Engineer: The target is the Mor transcription activator domain-containing protein from Pasteurellaceae, possibly one domain of it. The binder is a nanobody of 125 residues, and both chains are numbered sequentially.
Target sequence: MLSFKEFAYAFQSSVQEAEALGLKGEELSSKALKTFQFKCGGLNLYIPKWKSSHQTSDRDKAIIEEFNGINHTELAKKYGLSVQWIYSILRKSKKKQEKAQNETH
Starting nanobody: EVQLQASGGGFVQPGGSLRLSCAASGYRIRLFPVGWFRQAPGKEREFVSAIMATPEGTTYYADSVKGRFTISRDNSKNTVYLQMNSLRAEDTATYYCAPGYFRGGKFHPESYDYWGQGTQVTVSS

In silico complex, binder last:
């Protein structure tokens, strides 16, 4: 299976290679598609829905790592979120840790 | 971690030949352009050769190696090769391979995190 990250890079690279060969317009897009098919043909790909692909998980991981017990407001300002949302992220992380510990015993 | 590992270096006399290999683990070489770079002690890293991942496998060479070096790709072995013929003292360097992309008609390597250790080529009488 082809990851979405691999798909995105292969797609972008195929366009860039066609451009570097001096193609433009329809010739560029046709070449890029053929090159992409050559690279990825026969592989399975899941294409996520457009609005579900934002990077909430990476942001939340960074917030959890940067939390020091008292910097809720600073994190909210840094990441463009409400302070209430920062508390929600931290509560959700704590519940996940408690559930994982209970399941191992 | 994804890495491209160069190998096949060694000691060779002027006029000799070597074939370098660039093998990837956890990385599908067929998806990406790949380039070779080299660095001699006290000098900046310089471009040697690159190959597209298109069906045609279009190749690029630095002027200093044109006609002597040949880059090739074998997707079935997940490996890129650099055949170096007619070697000269100035070809002495550590050789690296890296994935990258083309922009403005030139090959641009990805971050150095992908480059691995490299392989030493020494050309001396």
């Amino acid at each position: 299976m082809l990851s979405f990250k691999e798909f995105a890079y292969a797609f972008q690279s195929s366009v860039q290679e066609a451009e570097a060969l001096g193609l433009k317009g329809e010739e560029l897009s046709s070449k890029a598609l053929k090159t992409f098919q050559f690279k990825c043909g026969g592989l399975n790909l899941y294409i996520p829905k457009w609005k579900s692909s934002h990077q909430t998980s990476d942001r939340d991981k960074a917030i959890i790592e940067e939390f020091n017990g008292i910097n809720h407001t600073e994190l909210a300002k840094k990441y463009g979120l409400s302070v209430q949302w920062i508390y929600s992220i931290l509560r959700k992380s704590k519940k996940k840790q408690e559930k994982a510990q209970n399941e191992t015993h | 971690e994804v890495q491209l590992q160069a190998s096949g270096g060694g000691f060779v006399q002027p006029g000799g030949s070597l074939r370098l290999s660039c093998a990837a683990s956890g990385y599908r070489i067929r998806l990406f352009p790949v380039g070779w770079f080299r660095q001699a002690p006290g000098k900046e890293r310089e471009f040697v050769s690159a190959i597209m991942a298109t069906p045609e496998g279009t190749t690029y060479y630095a002027d200093s190696v044109k006609g002597r070096f040949t880059i090739s790709r074998d997707n079935s072995k997940n490996t890129v090769y650099l055949q170096m013929n007619s070697l000269r003292a100035e070809d002495t360097a550590t050789y690296y391979c890296a994935p990258g992309y083309f922009r403005g008609g030139k090959f641009h390597p990805e971050s150095y995190d992908y480059w691995g250790q490299g392989t030493q080529v020494t050309v001396s009488s």
Where does the nanobody sit?

Analyst: On a mostly helical face of the target. One stretch runs from E6 through Y9, Q12, Q16, E17 and A20 to L21, another from K31 through T35 and F38 to K39, and L2 lies in a loop beside them. All three of the nanobody's binding loops, CDR1 to CDR3, take part. Every structure and every change in binding discussed here is computed; none has been measured.

Engineer: The first mutation is P55->F in CDR2. In the reference, the binder's P55 packs against the target's F38. How does P55->F alter the way the binder recognises the target?

Analyst: Recognition is predicted to be about the same, so the reference stays as it was. F55 still packs on F38. Both side chains are nonpolar, which probably explains why the swap matters so little.

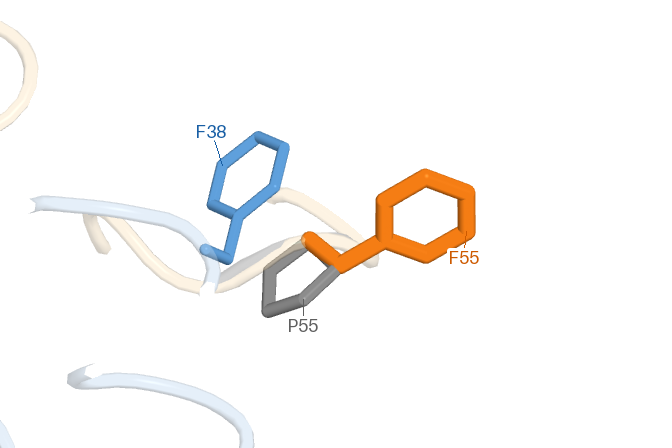
Close-up of P55->F, with the old side chain in gray, the new one in orange and the target's F38 in blue. Only one of the repeated predictions is pictured each time, with dashes for its possible hydrogen bonds; the text follows the consensus of the predictions, so the two can differ.

Engineer: Next is a double mutant, M52->H/E110->F. M52, in CDR2, packs on the target's E17, A20 and L21, while E110, in CDR3, only grazes Y9. Is binding to the target worse or better with the pair?

Analyst: Worse, by prediction, and the reference is kept. The model can't place either new side chain reliably, so there are no new contacts to read. Histidine is more polar than methionine and may suit A20 and L21 less well, but the pair can't be separated.

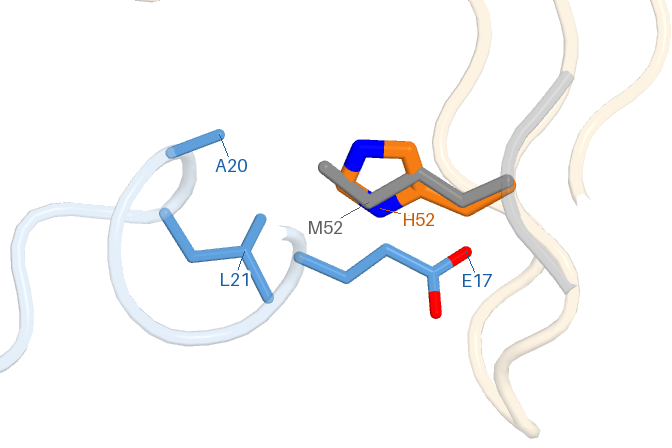
Close-up of M52->H, with the target's E17, A20 and L21.

Engineer: Now R30->E/L31->I, both in CDR1. R30's side chain hydrogen-bonds to the backbone of the target's K39. L31 packs on E6 and K39, and its own backbone hydrogen-bonds to K39. Tell me plainly whether this mutant helps or harms the binder's binding.

Analyst: It harms it, and the predicted loss is large. The reference doesn't change. Neither new residue has a trustworthy position. R30->E reverses a charge while L31->I is a mild change of shape, so the charge is the likelier culprit, though nothing here isolates it.

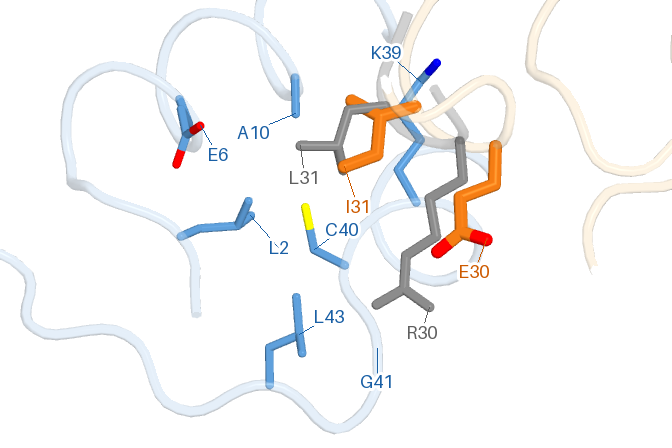
Close-up of R30->E and L31->I, with the target's L2, E6, A10, K39, C40, G41 and L43.

Engineer: F32->H/Y101->R comes next. F32, in CDR1, packs on the target's Y9. Y101, in CDR3, lightly touches Y9 and Q16. How does the double mutant alter recognition?

Analyst: Recognition is predicted to improve, and both mutations enter the reference. H32 still packs on Y9 and adds a hydrogen bond to it. R101 packs on Y9 and hydrogen-bonds to Q12 and Q16. Polar side chains probably suit this polar patch, but the two can't be credited separately.

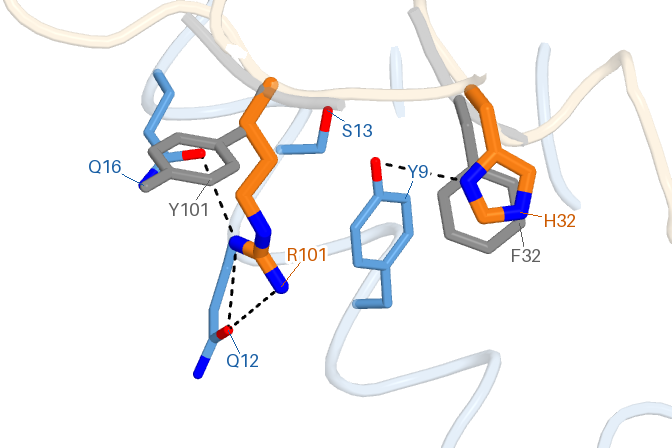
Close-up of F32->H and Y101->R, with the target's Y9, Q12, S13 and Q16.

Engineer: On that new reference, take R28->P/P55->E. R28, in CDR1, forms a salt bridge with the target's E6 and a side-chain hydrogen bond to the backbone of M1. P55 now packs on T35 and F38. Is binding better or worse?

Analyst: Better, according to the predictions, so both mutations are carried forward. The contacts don't explain why: P28 merely brushes L2, the salt bridge is gone, and E55 keeps F38 but not T35. Nearby, L31 trades its packing on E6 for packing on L2.

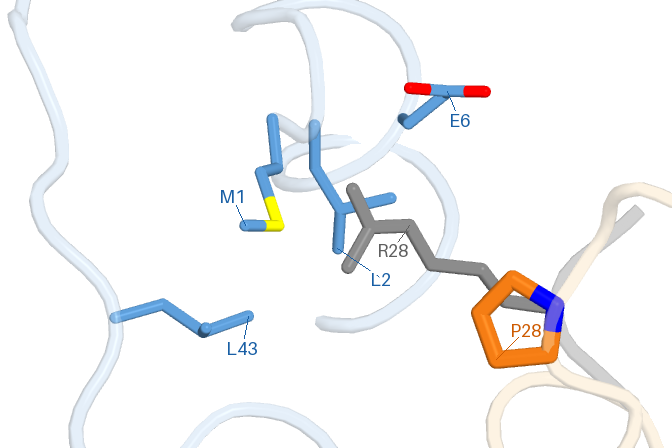
Close-up of R28->P, with the target's M1, L2, E6 and L43.

Engineer: The next mutant is E55->Q/R101->A. E55 packs on the target's F38; R101 packs on Y9 and Q16 and hydrogen-bonds to Q12 and Q16. Does it help or harm?

Analyst: It harms binding in the predictions, and the reference stands. Q55 still packs on F38, but A101 has only faint contact with Y9 and Q16, and H32 loses its hydrogen bond to Y9. Alanine is too short to replace arginine's contacts, which is a likely part of the cause, though E55->Q may contribute.

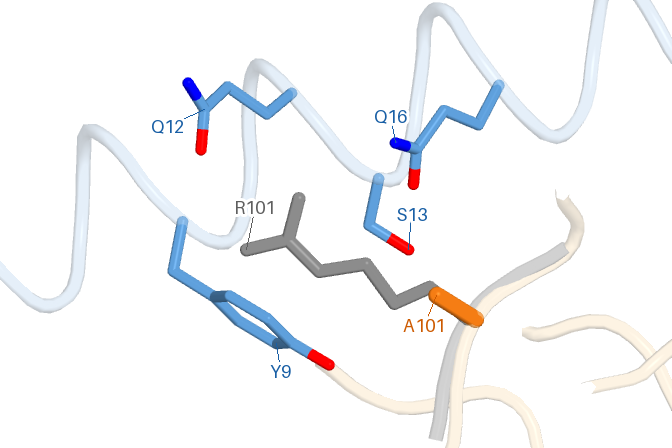
Close-up of R101->A, with the target's Y9, Q12, S13 and Q16.

Engineer: Y27->G is a single mutation at the start of CDR1. Y27 packs on the target's E6. How does removing that side chain alter recognition?

Analyst: Recognition is predicted to improve, and G27 joins the reference. It has no lasting contact with the target, so the contacts don't account for the gain. They show only that the tyrosine's packing on E6 isn't needed.

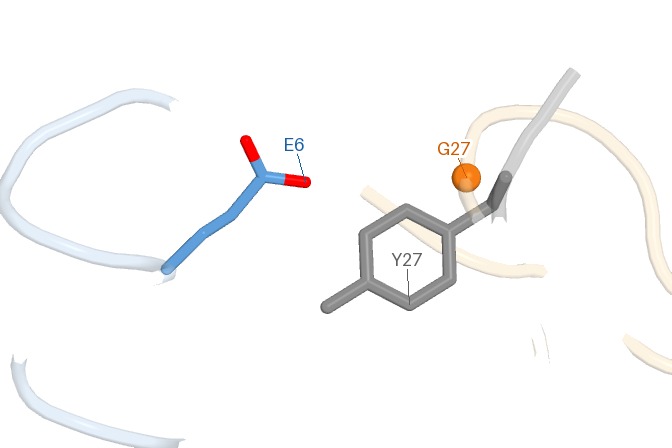
Close-up of Y27->G, with the target's E6.

Engineer: Back to CDR3 with R101->F, on its own. R101 packs on the target's Y9 and Q16 and hydrogen-bonds to Q12. Is binding worse or better?

Analyst: Worse, the model expects, so R101 stays. F101 just skims Q16. Phenylalanine is large but can't hydrogen-bond through its side chain, which probably makes it a poor partner for the glutamines here.

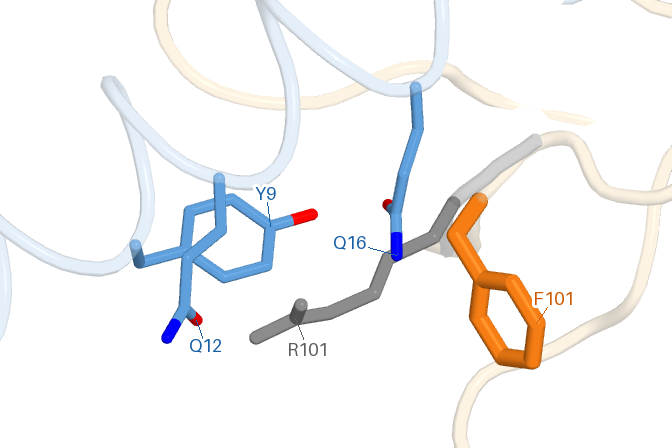
Close-up of R101->F, with the target's Y9, Q12 and Q16.

Engineer: E55->D shortens the CDR2 side chain that packs on the target's F38 and keeps its charge. Help or harm?

Analyst: Neither, really: predicted binding is about the same, and the reference keeps E55. D55 still packs on F38 and gains a salt bridge with K31. The binder's E56 already pairs with K31, so the extra bridge may be redundant.

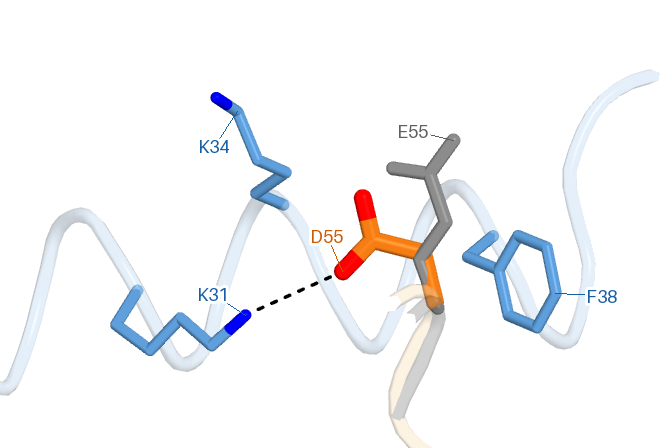
Close-up of E55->D, with the target's K31, K34 and F38.

Engineer: Consider H32->V/G105->Y. H32 packs on and hydrogen-bonds to the target's Y9; G105, in CDR3, barely reaches A20. How does this mutant alter recognition?

Analyst: Recognition is predicted to worsen, and the reference is unchanged. V32 packs on Y9 without the hydrogen bond, as expected of a side chain that can't form one. Y105 packs on A20 and E110 gains a hydrogen bond to Y9, yet these don't compensate. The two mutations remain entangled.

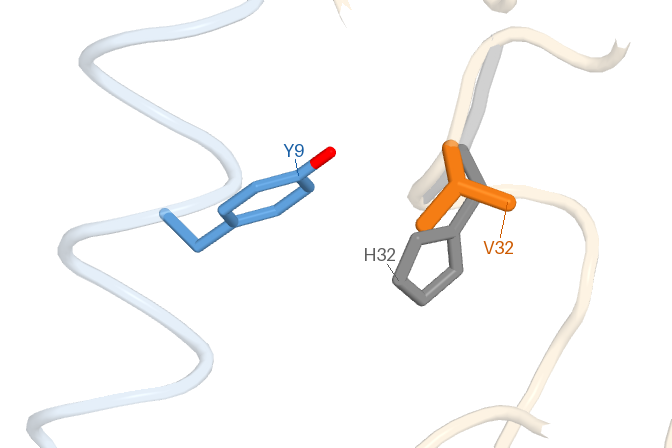
Close-up of H32->V, with the target's Y9.

Engineer: P33->S/F102->Y covers two loops. P33, in CDR1, packs on the target's E17, and F102, in CDR3, packs on A20. Is binding better or worse?

Analyst: Far worse, by prediction, and the reference holds. Neither new side chain can be placed with confidence. Both mutations add a hydroxyl group where a nonpolar side chain sat, which may be unwelcome, but their effects can't be divided.

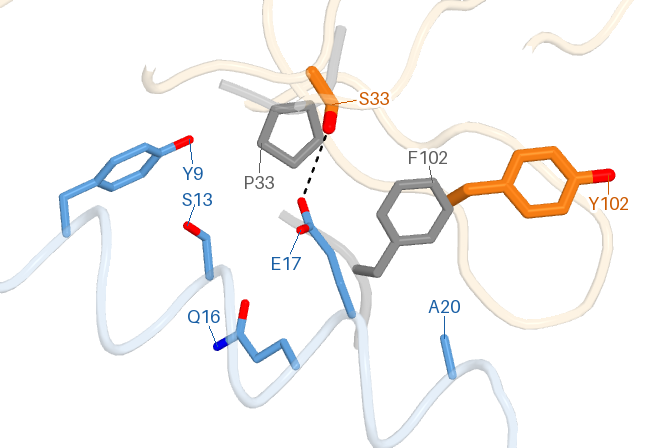
Close-up of P33->S and F102->Y, with the target's Y9, S13, Q16, E17 and A20.

Engineer: Then H32->W/M52->Y. H32 packs on and hydrogen-bonds to the target's Y9; M52 packs on E17, A20 and L21. Does it help or harm?

Analyst: It harms binding, with a large predicted loss, so the reference keeps H32 and M52. The model offers no dependable position for W32 or Y52. Both are bulkier than what they replace, so crowding is plausible, without saying which matters more.

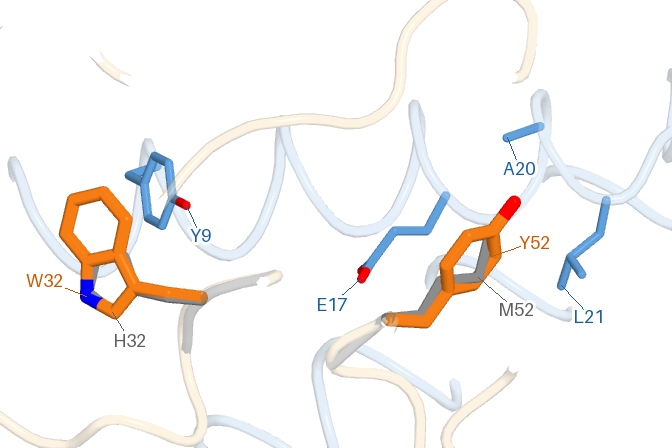
Close-up of H32->W and M52->Y, with the target's Y9, E17, A20 and L21.

Engineer: A53->P is a lone CDR2 mutation. A53's backbone hydrogen-bonds to the target's E17. How does proline there alter recognition?

Analyst: Recognition is predicted to worsen greatly, and A53 stays. P53 packs on E17 and K39, but the backbone hydrogen bond disappears. P33 and T54 also lose their packing on E17, and M52 loses A20. Proline restricts the backbone, which probably disturbs this loop.

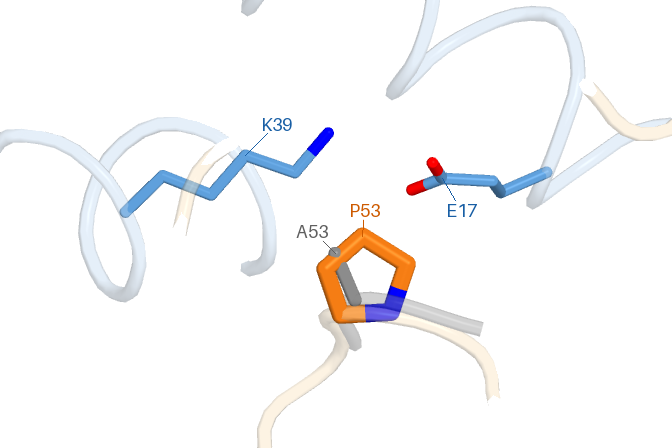
Close-up of A53->P, with the target's E17 and K39.

Engineer: L31->F/G100->A pairs CDR1 with CDR3. L31 packs on the target's L2, Y9 and K39, while G100's backbone hydrogen-bonds to Y9. Is binding worse or better?

Analyst: Far worse in the predictions; the reference is retained. F31 keeps all three of L31's partners and adds a backbone hydrogen bond to K39, but A100 has no stable contact. M52 loses A20 and L21, and P28 loses L2. New contacts from P33 to S13, Y60 to A20 and F102 to Q16 don't make up for it. Losing G100's bond to Y9 may weigh most, but the pair leaves that open.

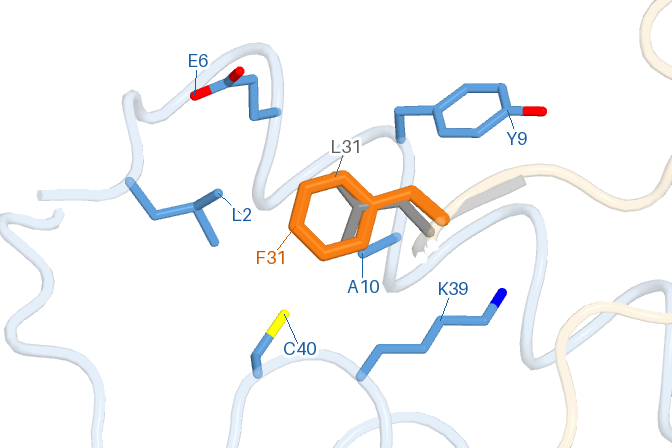
Close-up of L31->F, with the target's L2, E6, Y9, A10, K39 and C40.

Engineer: A53->Y returns to the CDR2 alanine whose backbone hydrogen-bonds to the target's E17. Does a large side chain help or harm?

Analyst: It harms binding, and again the predicted loss is large. A53 remains in the reference. Y53 has no reliable position, so its contacts are unknown; tyrosine's size is the likely problem.

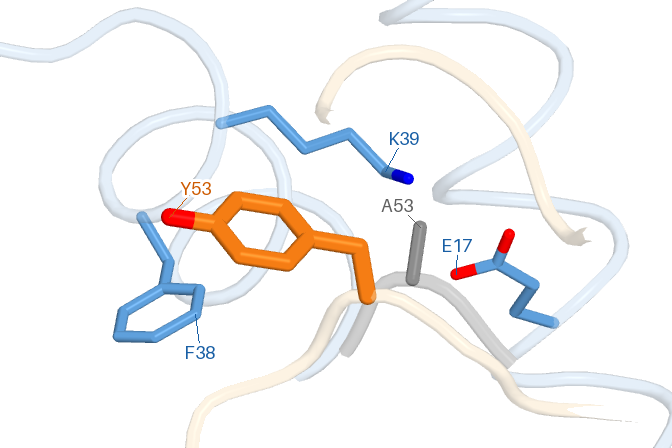
Close-up of A53->Y, with the target's E17, F38 and K39.

Engineer: Last, M52->L, a swap between nonpolar side chains. M52 packs on the target's E17, A20 and L21. How does recognition change?

Analyst: Recognition is predicted to worsen, and M52 stays. L52 keeps E17 and L21 but loses A20. L31 gains a backbone hydrogen bond to K39 and T54 packs on K31, without rescuing the mutant. Leucine's different shape probably fits A20 less well.

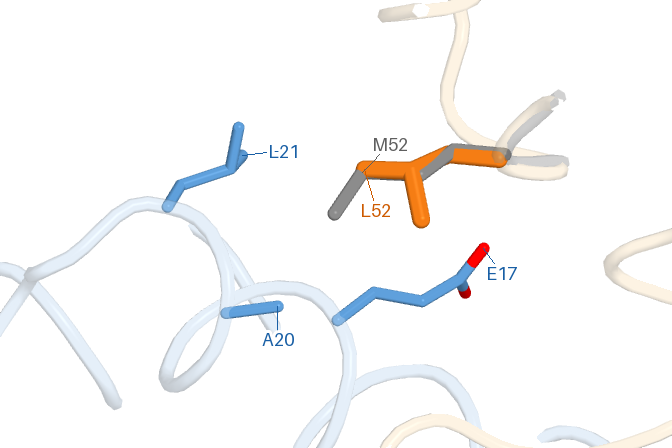
Close-up of M52->L, with the target's E17, A20 and L21.

Engineer: So which design ends up best?

Analyst: The reference carrying Y27->G, R28->P, F32->H, P55->E and Y101->R. It is predicted to bind far better than the starting nanobody, though confidence in its modelled interface is only moderate.
Final nanobody: EVQLQASGGGFVQPGGSLRLSCAASGGPIRLHPVGWFRQAPGKEREFVSAIMATEEGTTYYADSVKGRFTISRDNSKNTVYLQMNSLRAEDTATYYCAPGRFRGGKFHPESYDYWGQGTQVTVSS

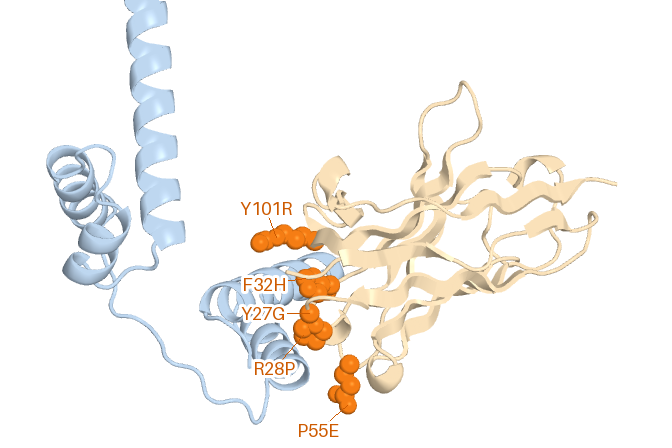
The whole final complex, with the target in pale blue, the binder in pale orange and the side chains that differ from the start as orange spheres.

Engineer: What does this target want from a binder?

Analyst: In CDR2, the predictions favor methionine at 52, against the target's E17, A20 and L21; leucine alone is worse, and histidine and tyrosine fare badly in pairs. They favor a small residue at 53, where alanine's backbone bonds to E17 and both proline and tyrosine are very costly. Position 55 is more forgiving: proline and phenylalanine rank alike, as do glutamate and aspartate, all touching F38.

In CDR3, they favor a long, polar, positively charged side chain at 101 to reach Y9, Q12 and Q16; phenylalanine alone is worse. In CDR1, histidine at 32 suits Y9, though every test there came with a second mutation. Position 27 needs no side chain contact with E6, since glycine beats tyrosine.

More tentatively, because they changed only in pairs, the predictions favor keeping R30 and L31 near K39, P33 by E17, G100 by Y9 and F102 on A20. And a contact tally isn't a verdict: some mutants gain contacts and still rank worse, while the reference improves after losing a salt bridge to E6.